The target is a helix-turn-helix protein from Hyphomicrobiales.

Target sequence: MEAFKLTSPNEILEALAKRMKDRRISANLTQKELAARSGVPYASVRQLETNGKGSLLAAIKLAYALDAEDGFETLFDTKTPRSIEDVIDKPKRKRVR

Starting antibody Fv, with VH and VL each numbered sequentially: VH: QVQLQQSDAELVKPGASVKISCKASGYNTTGFAMHWVKQKPEQGLEWIGYIRISDGKTKYNEKFKGKATLTADKSSSTAYMQLNSLTSEDSAVYFCKMRVLGYWGQGTTLTVSS VL: DIVMTQSQKFMSTSLGNRVSVTCKASQNIENMLAWFQQKPGQSPKTLIYSASNRESGVPDRFTGSGSGTDFTLTINNVQSEDLAEYFCQQTFTKSGTFGGGTKLEIK

Predicted complex (target, then binder):
């Protein structure tokens, strides 16, 4: 039964590290090559991939280098509609005066 | 090893259009962007924009909106840049590059001459 | 936009000498600067990333230094094959602006 897991912050961190590693490998890059292209030190790339530890800025720089920054650009958005009209036209549960 | 092979040099007249190609080989292009850069003597290198070959997403330097149009063919892993309404200011060497890999194409020299 | 300035367009030196190529950023870019070498008729090649880290296969005589706004590429023991143009590029933003370049001549 694999359908419904409550995901802890550490589990999210580990999944992000794995996805970053997988994307680096699919780009045919070593950790050293990714460090060179991102401007993040090699040791920091290794640490992020191994245990997810590092600064938020380092993670964003790596995402930029892997053309994956779109996820960070929307991360704390509530929704990304196709247009503002999609948001405006939808009825809300809240009372509008 | 990644290779970026660009189309041959072009000699064209003012007012014409040209389409420069950049074929990526030895590389999985899914989700990665191809960048285009202009190099003129004395003016250095100037970023034109990028295209993500997998889905056609583009972004342009404001200076090149209307001048350059970026397209891609996913099946051949080829990016294209069309330059319109050519003037002598468009004479330059144009490079494609993969920012992720740091590899550059060999460059395509465009000469716009009356 | 972040402006990258290489104040010297041309430099001339002799074999075995040391030269320094400078690059200034219009704002703080931390260590997010790359140095490239472009030999005549060739595409650029990466020499230095993150201001001070040598790309694989680049000789030890190439060193980068600086942070913030002021950056230097130093070439020790200049060799004949170092005849090239040297560019900096900020890697702080995705549009990655370039310096104007510095051409190195070898007497």
């Amino acid at each position: 039964m694999e359908a419904f897991k409550l995901t802890s912050p550490n589990e999210i961190l580990e999944a992000l590290a794995k996805r970053m590693k997988d994307r680096r490998i699919s780009a045919n890059l070593t950790q050293k090559e990714l460090a060179a292209r991102s401007g993040v030190p090699y040791a920091s790339v290794r640490q992020l991939e191994t245990n997810g530890k590092g600064s938020l800025l380092a993670a964003i720089k790596l995402a930029y280098a892997l053309d994956a920054e779109d996820g960070f650009e929307t991360l704390f958005d509530t929704k990304t509609p196709r247009s503002i009209e999609d948001v405006i036209d939808k009825p809300k549960r809240k009372r509008v005066r | 090893q990644v290779q970026l092979q660009q189309s041959d040099a072009e000699l064209v007249k003012p007012g014409a259009s040209v389409k420069i190609s950049c074929k990526a080989s030895g590389y999985n292009t899914t989700g990665f962007a191809m960048h285009w850069v202009k190099q003129k003597p004395e003016q250095g290198l100037e970023w034109i924009g990028y295209i993500r070959i997998s889905d056609g997403k583009t972004k342009y330097n404001e200076k090149f909106k209307g001048k350059a149009t970026l397209t891609a063919d996913k099946s051949s892993s080829t990016a294209y840049m069309q330059l319109n309404s050519l003037t002598s200011e468009d004479s330059a060497v144009y490079f494609c590059k993969m920012r992720v890999l740091g590899y550059w194409g060999q460059g395509t020299t465009l000469t716009v001459s009356s | 936009d972040i402006v990258m300035t290489q104040s010297q367009k041309f430099m001339s030196t002799s074999l075995g000498n040391r030269v320094s190529v400078t690059c200034k950023a219009s704002q703080n870019i931390e260590n997010m600067l790359a140095w490239f070498q472009q030999k005549p008729g060739q595409s650029p090649k990466t020499l230095i990333y993150s201001a001070s880290n040598r790309e694989s296969g680049v000789p030890d005589r190439f060193t980068g230094s600086g942070s913030g706004t002021d950056f230097t590429l130093t070439i020790n023991n200049v060799q004949s094959e170092d005849l090239a143009e040297y560019f900096c590029q900020q890697t702080f933003t995705k549009s990655g602006t370039f310096g104007g370049g510095t051409k190195l001549e070898i007497k």

All structures and binding effects described here come from computation, not from measurement.

The first variant changes K to H at position 57 in VH (CDR-H2) and E to Y at position 55 in VL (CDR-L2). K57 forms a salt bridge with target D70, while E55 only grazes target R37. The predicted effect on binding is neutral, and the starting design remains the running best. Both new side chains make only marginal contact, but the pose shifts and VH K59 pairs with target E73, which may make up for the lost bridge.

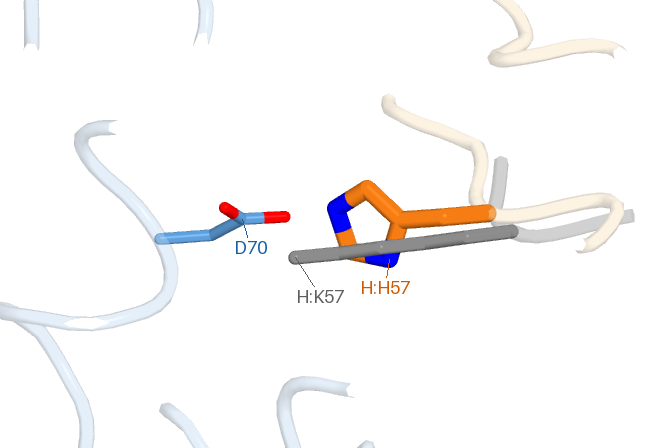
K to H at VH position 57 beside target D70, with the old binder laid onto the new pose; old side chains are gray, new ones orange and target residues blue. In every panel, a dashed line is a polar contact in that particular model; a bond that most other predictions lack is treated as absent in the text.

Next come K to N at position 57 in VH and Y to W at position 49 in the VL framework. These replace the lysine paired with target D70 and a tyrosine resting against target A36. Predicted binding is essentially unchanged, so neither is kept. N57 hydrogen-bonds to D70, W49 lies against target R37, and VL K94 gains salt bridges to target D70 and E73. This acidic patch seems able to draw on more than one partner.

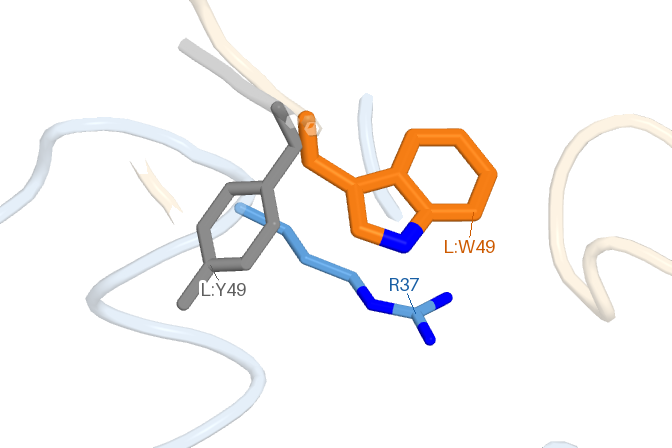
Y to W at VL position 49 with target R37, the old binder laid onto the new pose.

Three VH changes are tried together: N to R at position 28 and F to Q at position 32 in CDR-H1, and Y to W at position 50 in CDR-H2. N28 brushes target S26, F32 packs against target R23, A27, L66 and D67, and Y50 has no lasting contact. The set is predicted to leave binding about where it was and is dropped. Q32 retains only A27, R28 settles against S26, and W50 still makes no steady contact. The gain at 28 might offset the loss at 32.

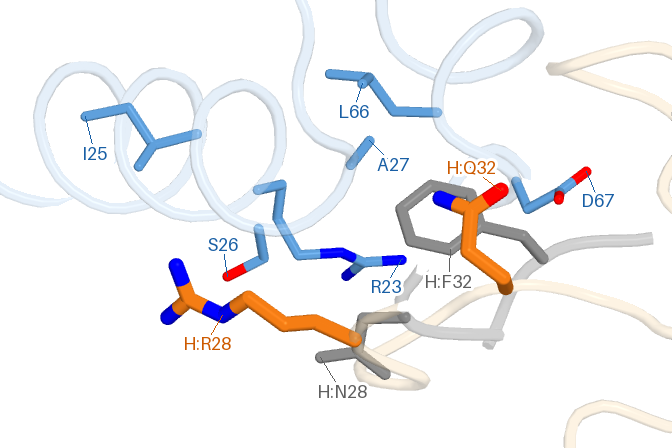
F to Q at VH position 32 and N to R at 28, with target R23, I25, S26, A27, L66 and D67.

A single change, Y to L at position 49 in VL, replaces the ring that meets target A36. Its predicted effect is negligible, and the starting design stays. L49 packs against target R37, while VL N53 takes over A36 and VL M32 meets target S38. In this setting an aromatic ring appears dispensable.

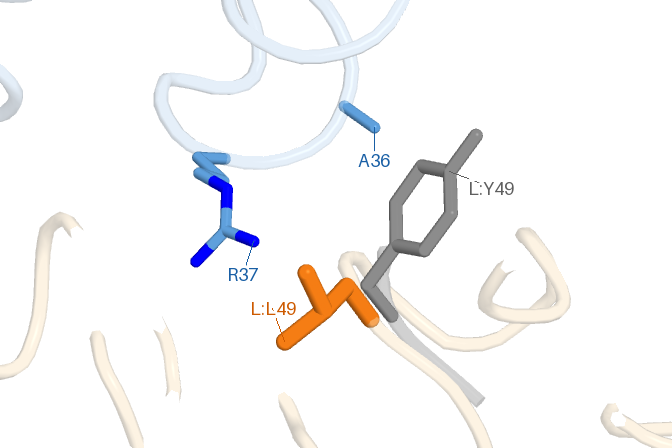
Y to L at VL position 49 near target A36 and R37, the old binder laid onto the new pose.

The following variant changes N to L at position 28 and G to D at position 102 (CDR-H3), both in VH. The old residues lightly touch target S26 and R37, respectively. The pair is predicted to improve binding and becomes the running best. Local contacts do not explain this, since L28 still only skims S26 and D102 has no steady partner. Elsewhere, VH R52 packs against target D70 and VL K94 forms a salt bridge with it, while VH Y27 leaves target A27. A small adjustment of the whole interface may be responsible.

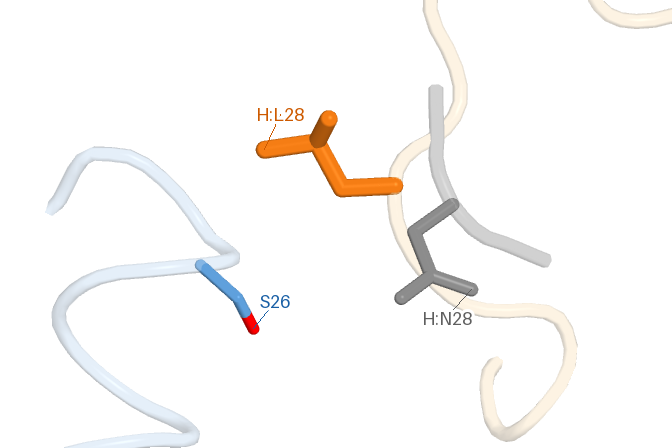
N to L at VH position 28 beside target S26, the old binder laid onto the new pose.

On that design, A becomes L at position 33 in VH (CDR-H1), where the backbone hydrogen-bonds to D67 in a target loop. The predicted effect is positive, and L33 is carried forward. Leucine keeps the hydrogen bond and also packs against D67, probably filling space that alanine leaves empty. VH R99 gives up its bonds to D67 and the backbone of target Y64, and VL K94 takes them on.

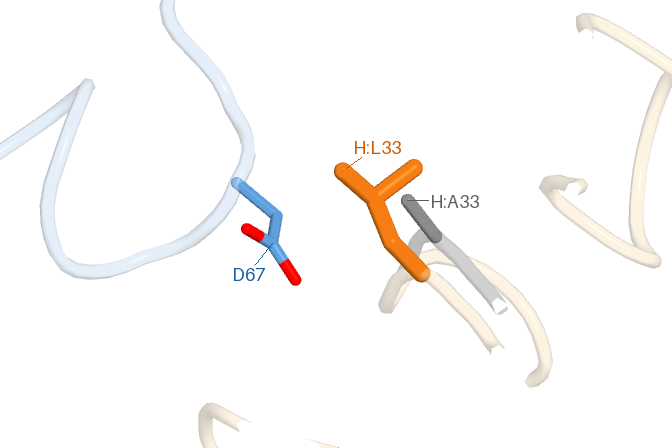
A to L at VH position 33 against target D67.

The next variant combines F to R at position 32 and R to Y at position 52 in VH with S to D at position 50 in VL (CDR-L2). F32 sits among target R23, S26, A27, L66 and D67, R52 forms a salt bridge with target D70, and S50 hydrogen-bonds to the backbone of target A36. Together they are predicted to impair binding severely, and the running best stands. No reliable pose emerges. Placing a positive charge near R23 and removing a partner of D70 are both plausible causes, but they cannot be separated here.

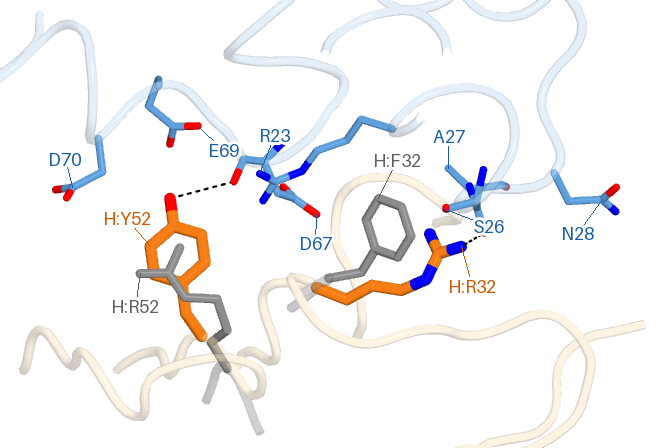
F to R at VH position 32 and R to Y at 52, with target R23, S26, A27, N28, D67, E69 and D70.

Now L becomes Y at position 33 in VH, while in VL S becomes N at position 50 and E becomes I at position 55. The old residues engage target D67, the A36 backbone and, through a salt bridge, R37. This variant is predicted to diminish binding sharply and is set aside. Y33 and N50 preserve their predecessors' contacts, but I55 loses R37, the pose shifts, and VL K94 loses its bonds to target Y64 and D67. Larger side chains at 33 and 50 may push the binder out of position.

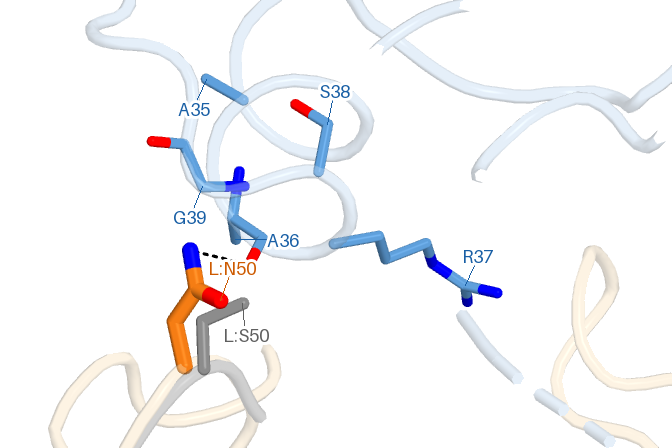
S to N at VL position 50 near target A35, A36, R37, S38 and G39, the old binder laid onto the new pose.

Two VL changes follow, Y to S at position 49 and N to P at position 53 (CDR-L2). In the running best, Y49 packs against target R37 and N53 grazes target A36. The predicted effect is strongly negative, so both are discarded. P53 does pack against A36, but S49 scarcely reaches either residue. Serine is probably too small to cover this helix surface, and proline may also strain the binder's loop.

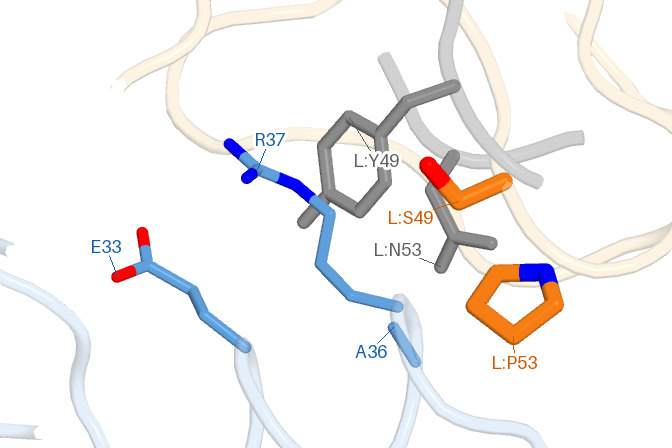
Y to S at VL position 49 and N to P at 53, with target E33, A36 and R37.

Another variant changes F to G at position 32 in VH, and in VL E to Q at position 30 (CDR-L1) and Y to G at position 49. F32 fills the site around target A27 and L66, E30 brushes target K61, and Y49 lies against target R37. The combination is predicted to impair binding greatly and is not adopted. The complex cannot be placed with confidence. Two glycines remove much packing surface and add flexibility, which seems a likelier cause than the mild change at 30.

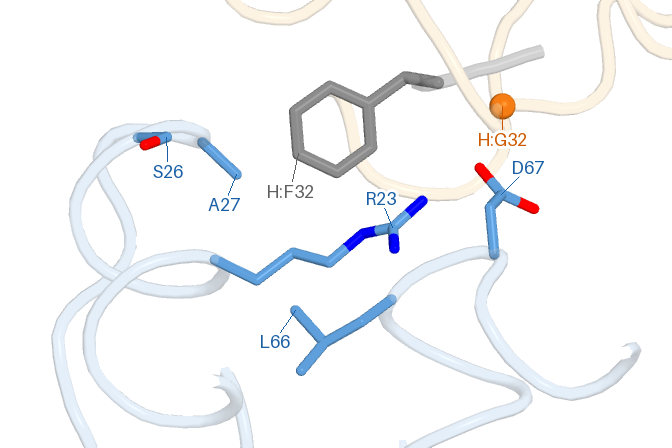
F to G at VH position 32, with target R23, S26, A27, L66 and D67.

In VL, Y to F at position 49 is then paired with S to N at position 50, replacing the residues that meet target R37 and the A36 backbone. The pair is predicted to diminish binding, leaving the running best in place. The contacts do not account for this: F49 packs against both A36 and R37, N50 hydrogen-bonds to both backbones, and VL M32 and F92 reach target Y64. Both variants containing N50 fare poorly, though neither isolates it.

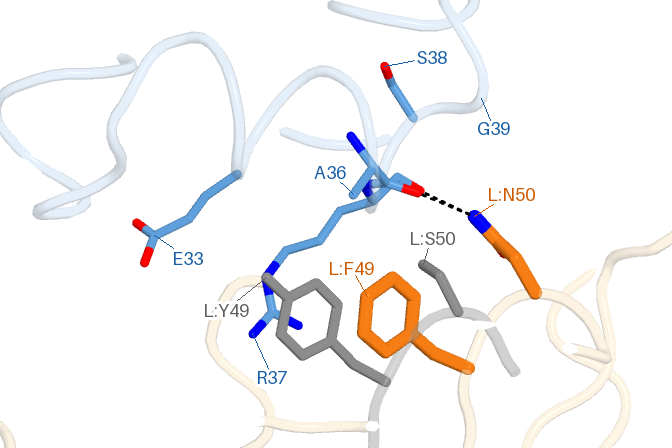
S to N at VL position 50 and Y to F at 49, with target E33, A36, R37, S38 and G39.

The next changes are G to L at position 31 (CDR-H1) and L to F at position 101 (CDR-H3) in VH, plus N to Y at position 53 in VL. G31 makes a backbone hydrogen bond to target R23, L101 packs against target A27, and N53 just reaches target A36. This set is predicted to boost binding, and all three enter the running best. L31 keeps the hydrogen bond, F101 covers A27, and Y53 packs against A36. VH V100 also moves onto A27, leaving target L66 and D67. Broad rings suit the exposed methyl groups of helical alanines, which may outweigh VH D55 drawing close to the like charge of target D70. No single change can be credited.

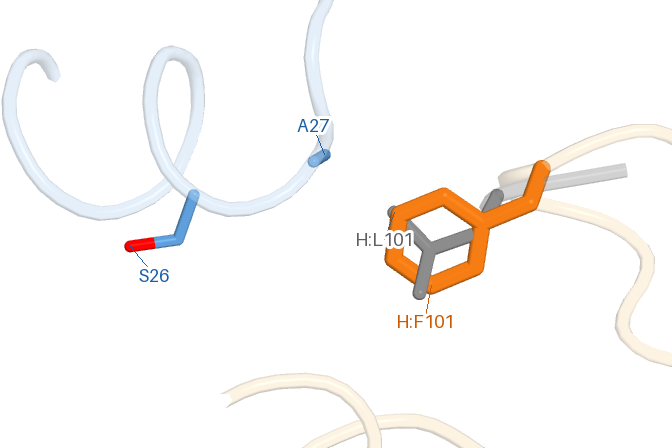
L to F at VH position 101, with target S26 and A27.

From there, M becomes R at position 32 (CDR-L1) and E becomes Q at position 55, both in VL. M32 skims target R37, S38 and G39, and E55 forms a salt bridge with R37. The predicted effect is negative, and the changes are dropped. R32 hydrogen-bonds to the backbone of target A36 and R37, and Q55 hydrogen-bonds to R37, but VH F32 and V100 lose packing against target S26 and A27. The new bonds may not repay the cost of burying a positive charge near R37.

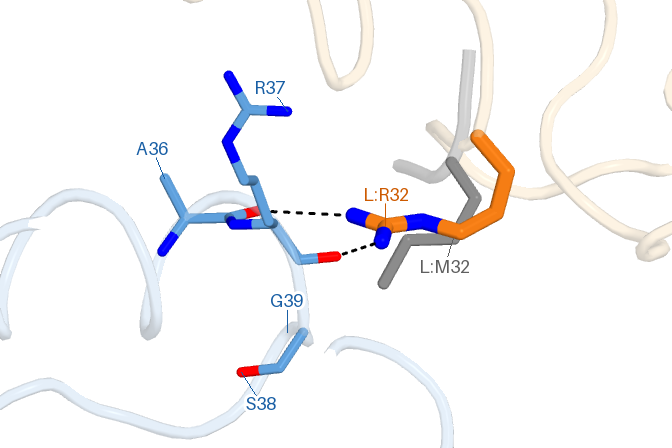
M to R at VL position 32, with target A36, R37, S38 and G39.

M to F at position 32 in VL replaces the same lightly engaged methionine. No appreciable change in binding is predicted, so M32 stays. The ring packs against target S38, suggesting that this spot has room for uncharged bulk but offers little reward for it.

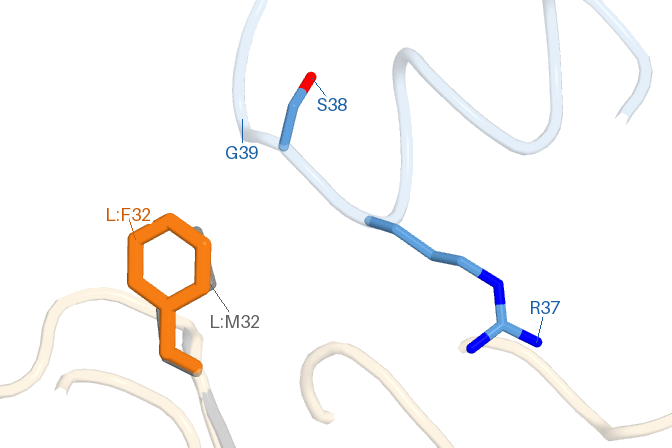
M to F at VL position 32 near target R37, S38 and G39, the old binder laid onto the new pose.

M to R at position 32 in VL is also tried alone, again at the edge of target R37, S38 and G39. It is predicted to diminish binding drastically and is not kept. No dependable pose is found. Since phenylalanine is tolerated, charge is a likelier problem than size, perhaps through repulsion from R37. Why the loss is milder alongside Q55 is unclear.

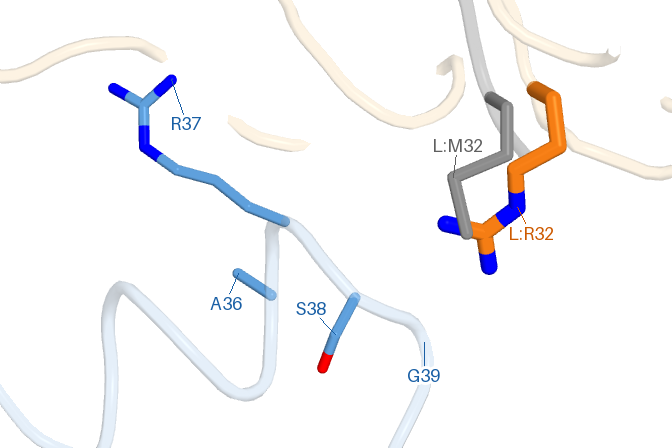
M to R at VL position 32 with target A36, R37, S38 and G39, the variant laid onto the earlier design's pose.

In VH, R becomes D at position 99 (CDR-H3), where the arginine now only brushes target R37. The predicted effect is large and negative, so R99 remains. This variant also lacks a trustworthy pose. Position 99 lies near target D67, its salt-bridge partner in the starting design, so aspartate may bring like charges together. Arginine may also support the shape of its own loop.

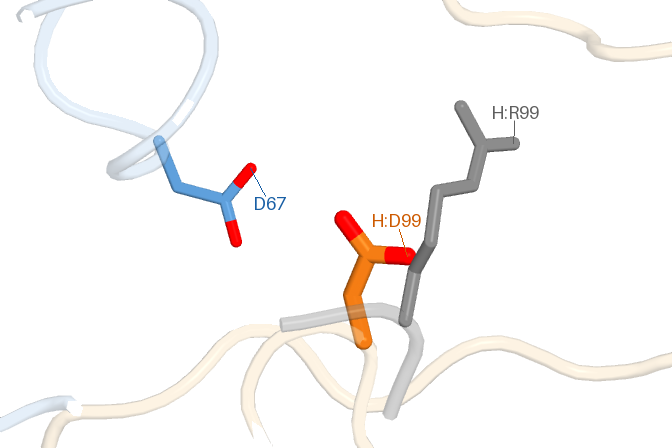
R to D at VH position 99 near target D67, the variant laid onto the earlier design's pose.

Two further VH changes are L to V at position 31, whose backbone bonds to target R23, and R to W at position 99, which grazes target R37. They are predicted to impair binding and are left out. V31 keeps the hydrogen bond and adds packing against R23, while W99 has no steady contact. The contacts offer little explanation, but losing a positive charge near the target's acidic patch would fit both variants at 99.

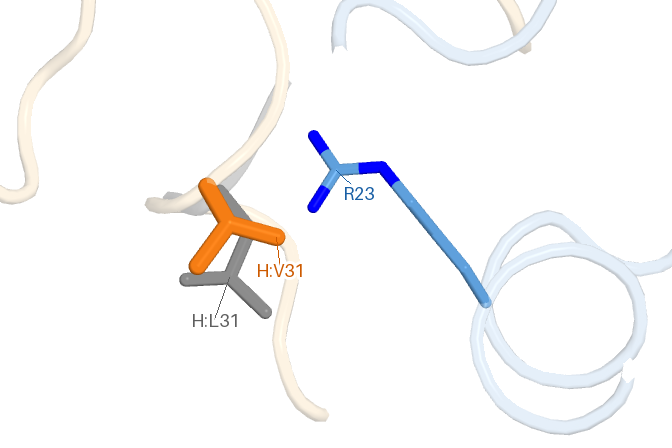
L to V at VH position 31 beside target R23.

E to Q at position 55 in VL, on its own, removes the charge that pairs with target R37. The predicted effect is neutral, and E55 is retained. Q55 keeps only a glancing contact, so this salt bridge appears to contribute little. That also points to R32 as the source of the loss when the two VL changes come together.

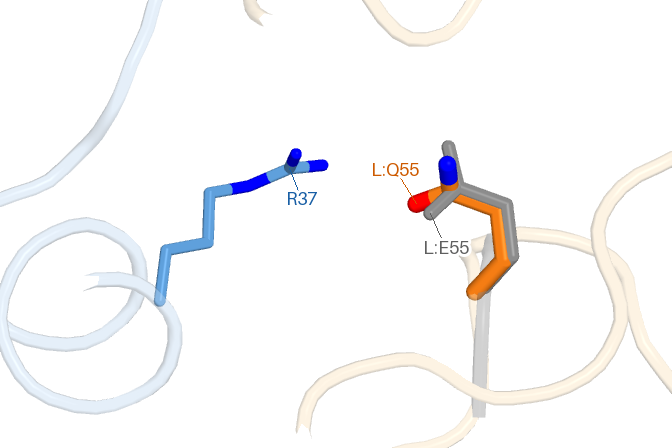
E to Q at VL position 55 beside target R37.

The overall best design carries L28, L31, L33, F101 and D102 in VH and Y53 in VL. It is predicted to bind far better than the starting design, and its interface is modelled with confidence.

Final sequences: VH: QVQLQQSDAELVKPGASVKISCKASGYLTTLFLMHWVKQKPEQGLEWIGYIRISDGKTKYNEKFKGKATLTADKSSSTAYMQLNSLTSEDSAVYFCKMRVFDYWGQGTTLTVSS VL: DIVMTQSQKFMSTSLGNRVSVTCKASQNIENMLAWFQQKPGQSPKTLIYSASYRESGVPDRFTGSGSGTDFTLTINNVQSEDLAEYFCQQTFTKSGTFGGGTKLEIK

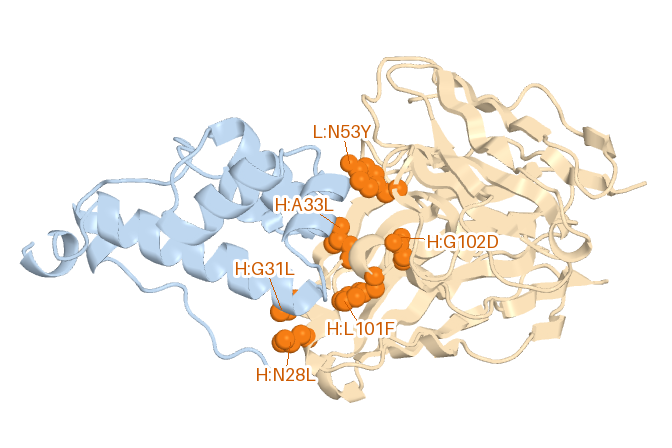
The whole final complex, with the target pale blue, the binder pale orange and the side chains that differ from the start as orange spheres.

The predictions favor a binder that covers two helical patches of this target with nonpolar side chains and meets its acidic residues with positive ones. At the first patch, VH L28, F32, V100 and F101 pack around target S26 and A27, while the backbones of VH L31 and L33 hydrogen-bond to target R23 and D67. Leucine at VH 33 is the one gain traced to a single change.

At the second patch, target A36 and R37 are covered by VL Y53 and Y49, with the small VL S50 bonding to the A36 backbone. Position 49 seems to need some bulk, though leucine serves in the starting design. VH D102 and VL E55 pair with R37 in the final model, but the charge at 55 appears optional.

The target's acidic D67, E69 and D70 are met by VL K94 and by VH R52 and K57. K57 is replaceable in the starting design, whereas the predictions favor keeping VH R99 despite its sparse contacts. They argue most directly against arginine at VL 32 and aspartate at VH 99. With less certainty, because other changes come along, they disfavor glycine or arginine at VH 32, very small residues at VL 49 and asparagine at VL 50.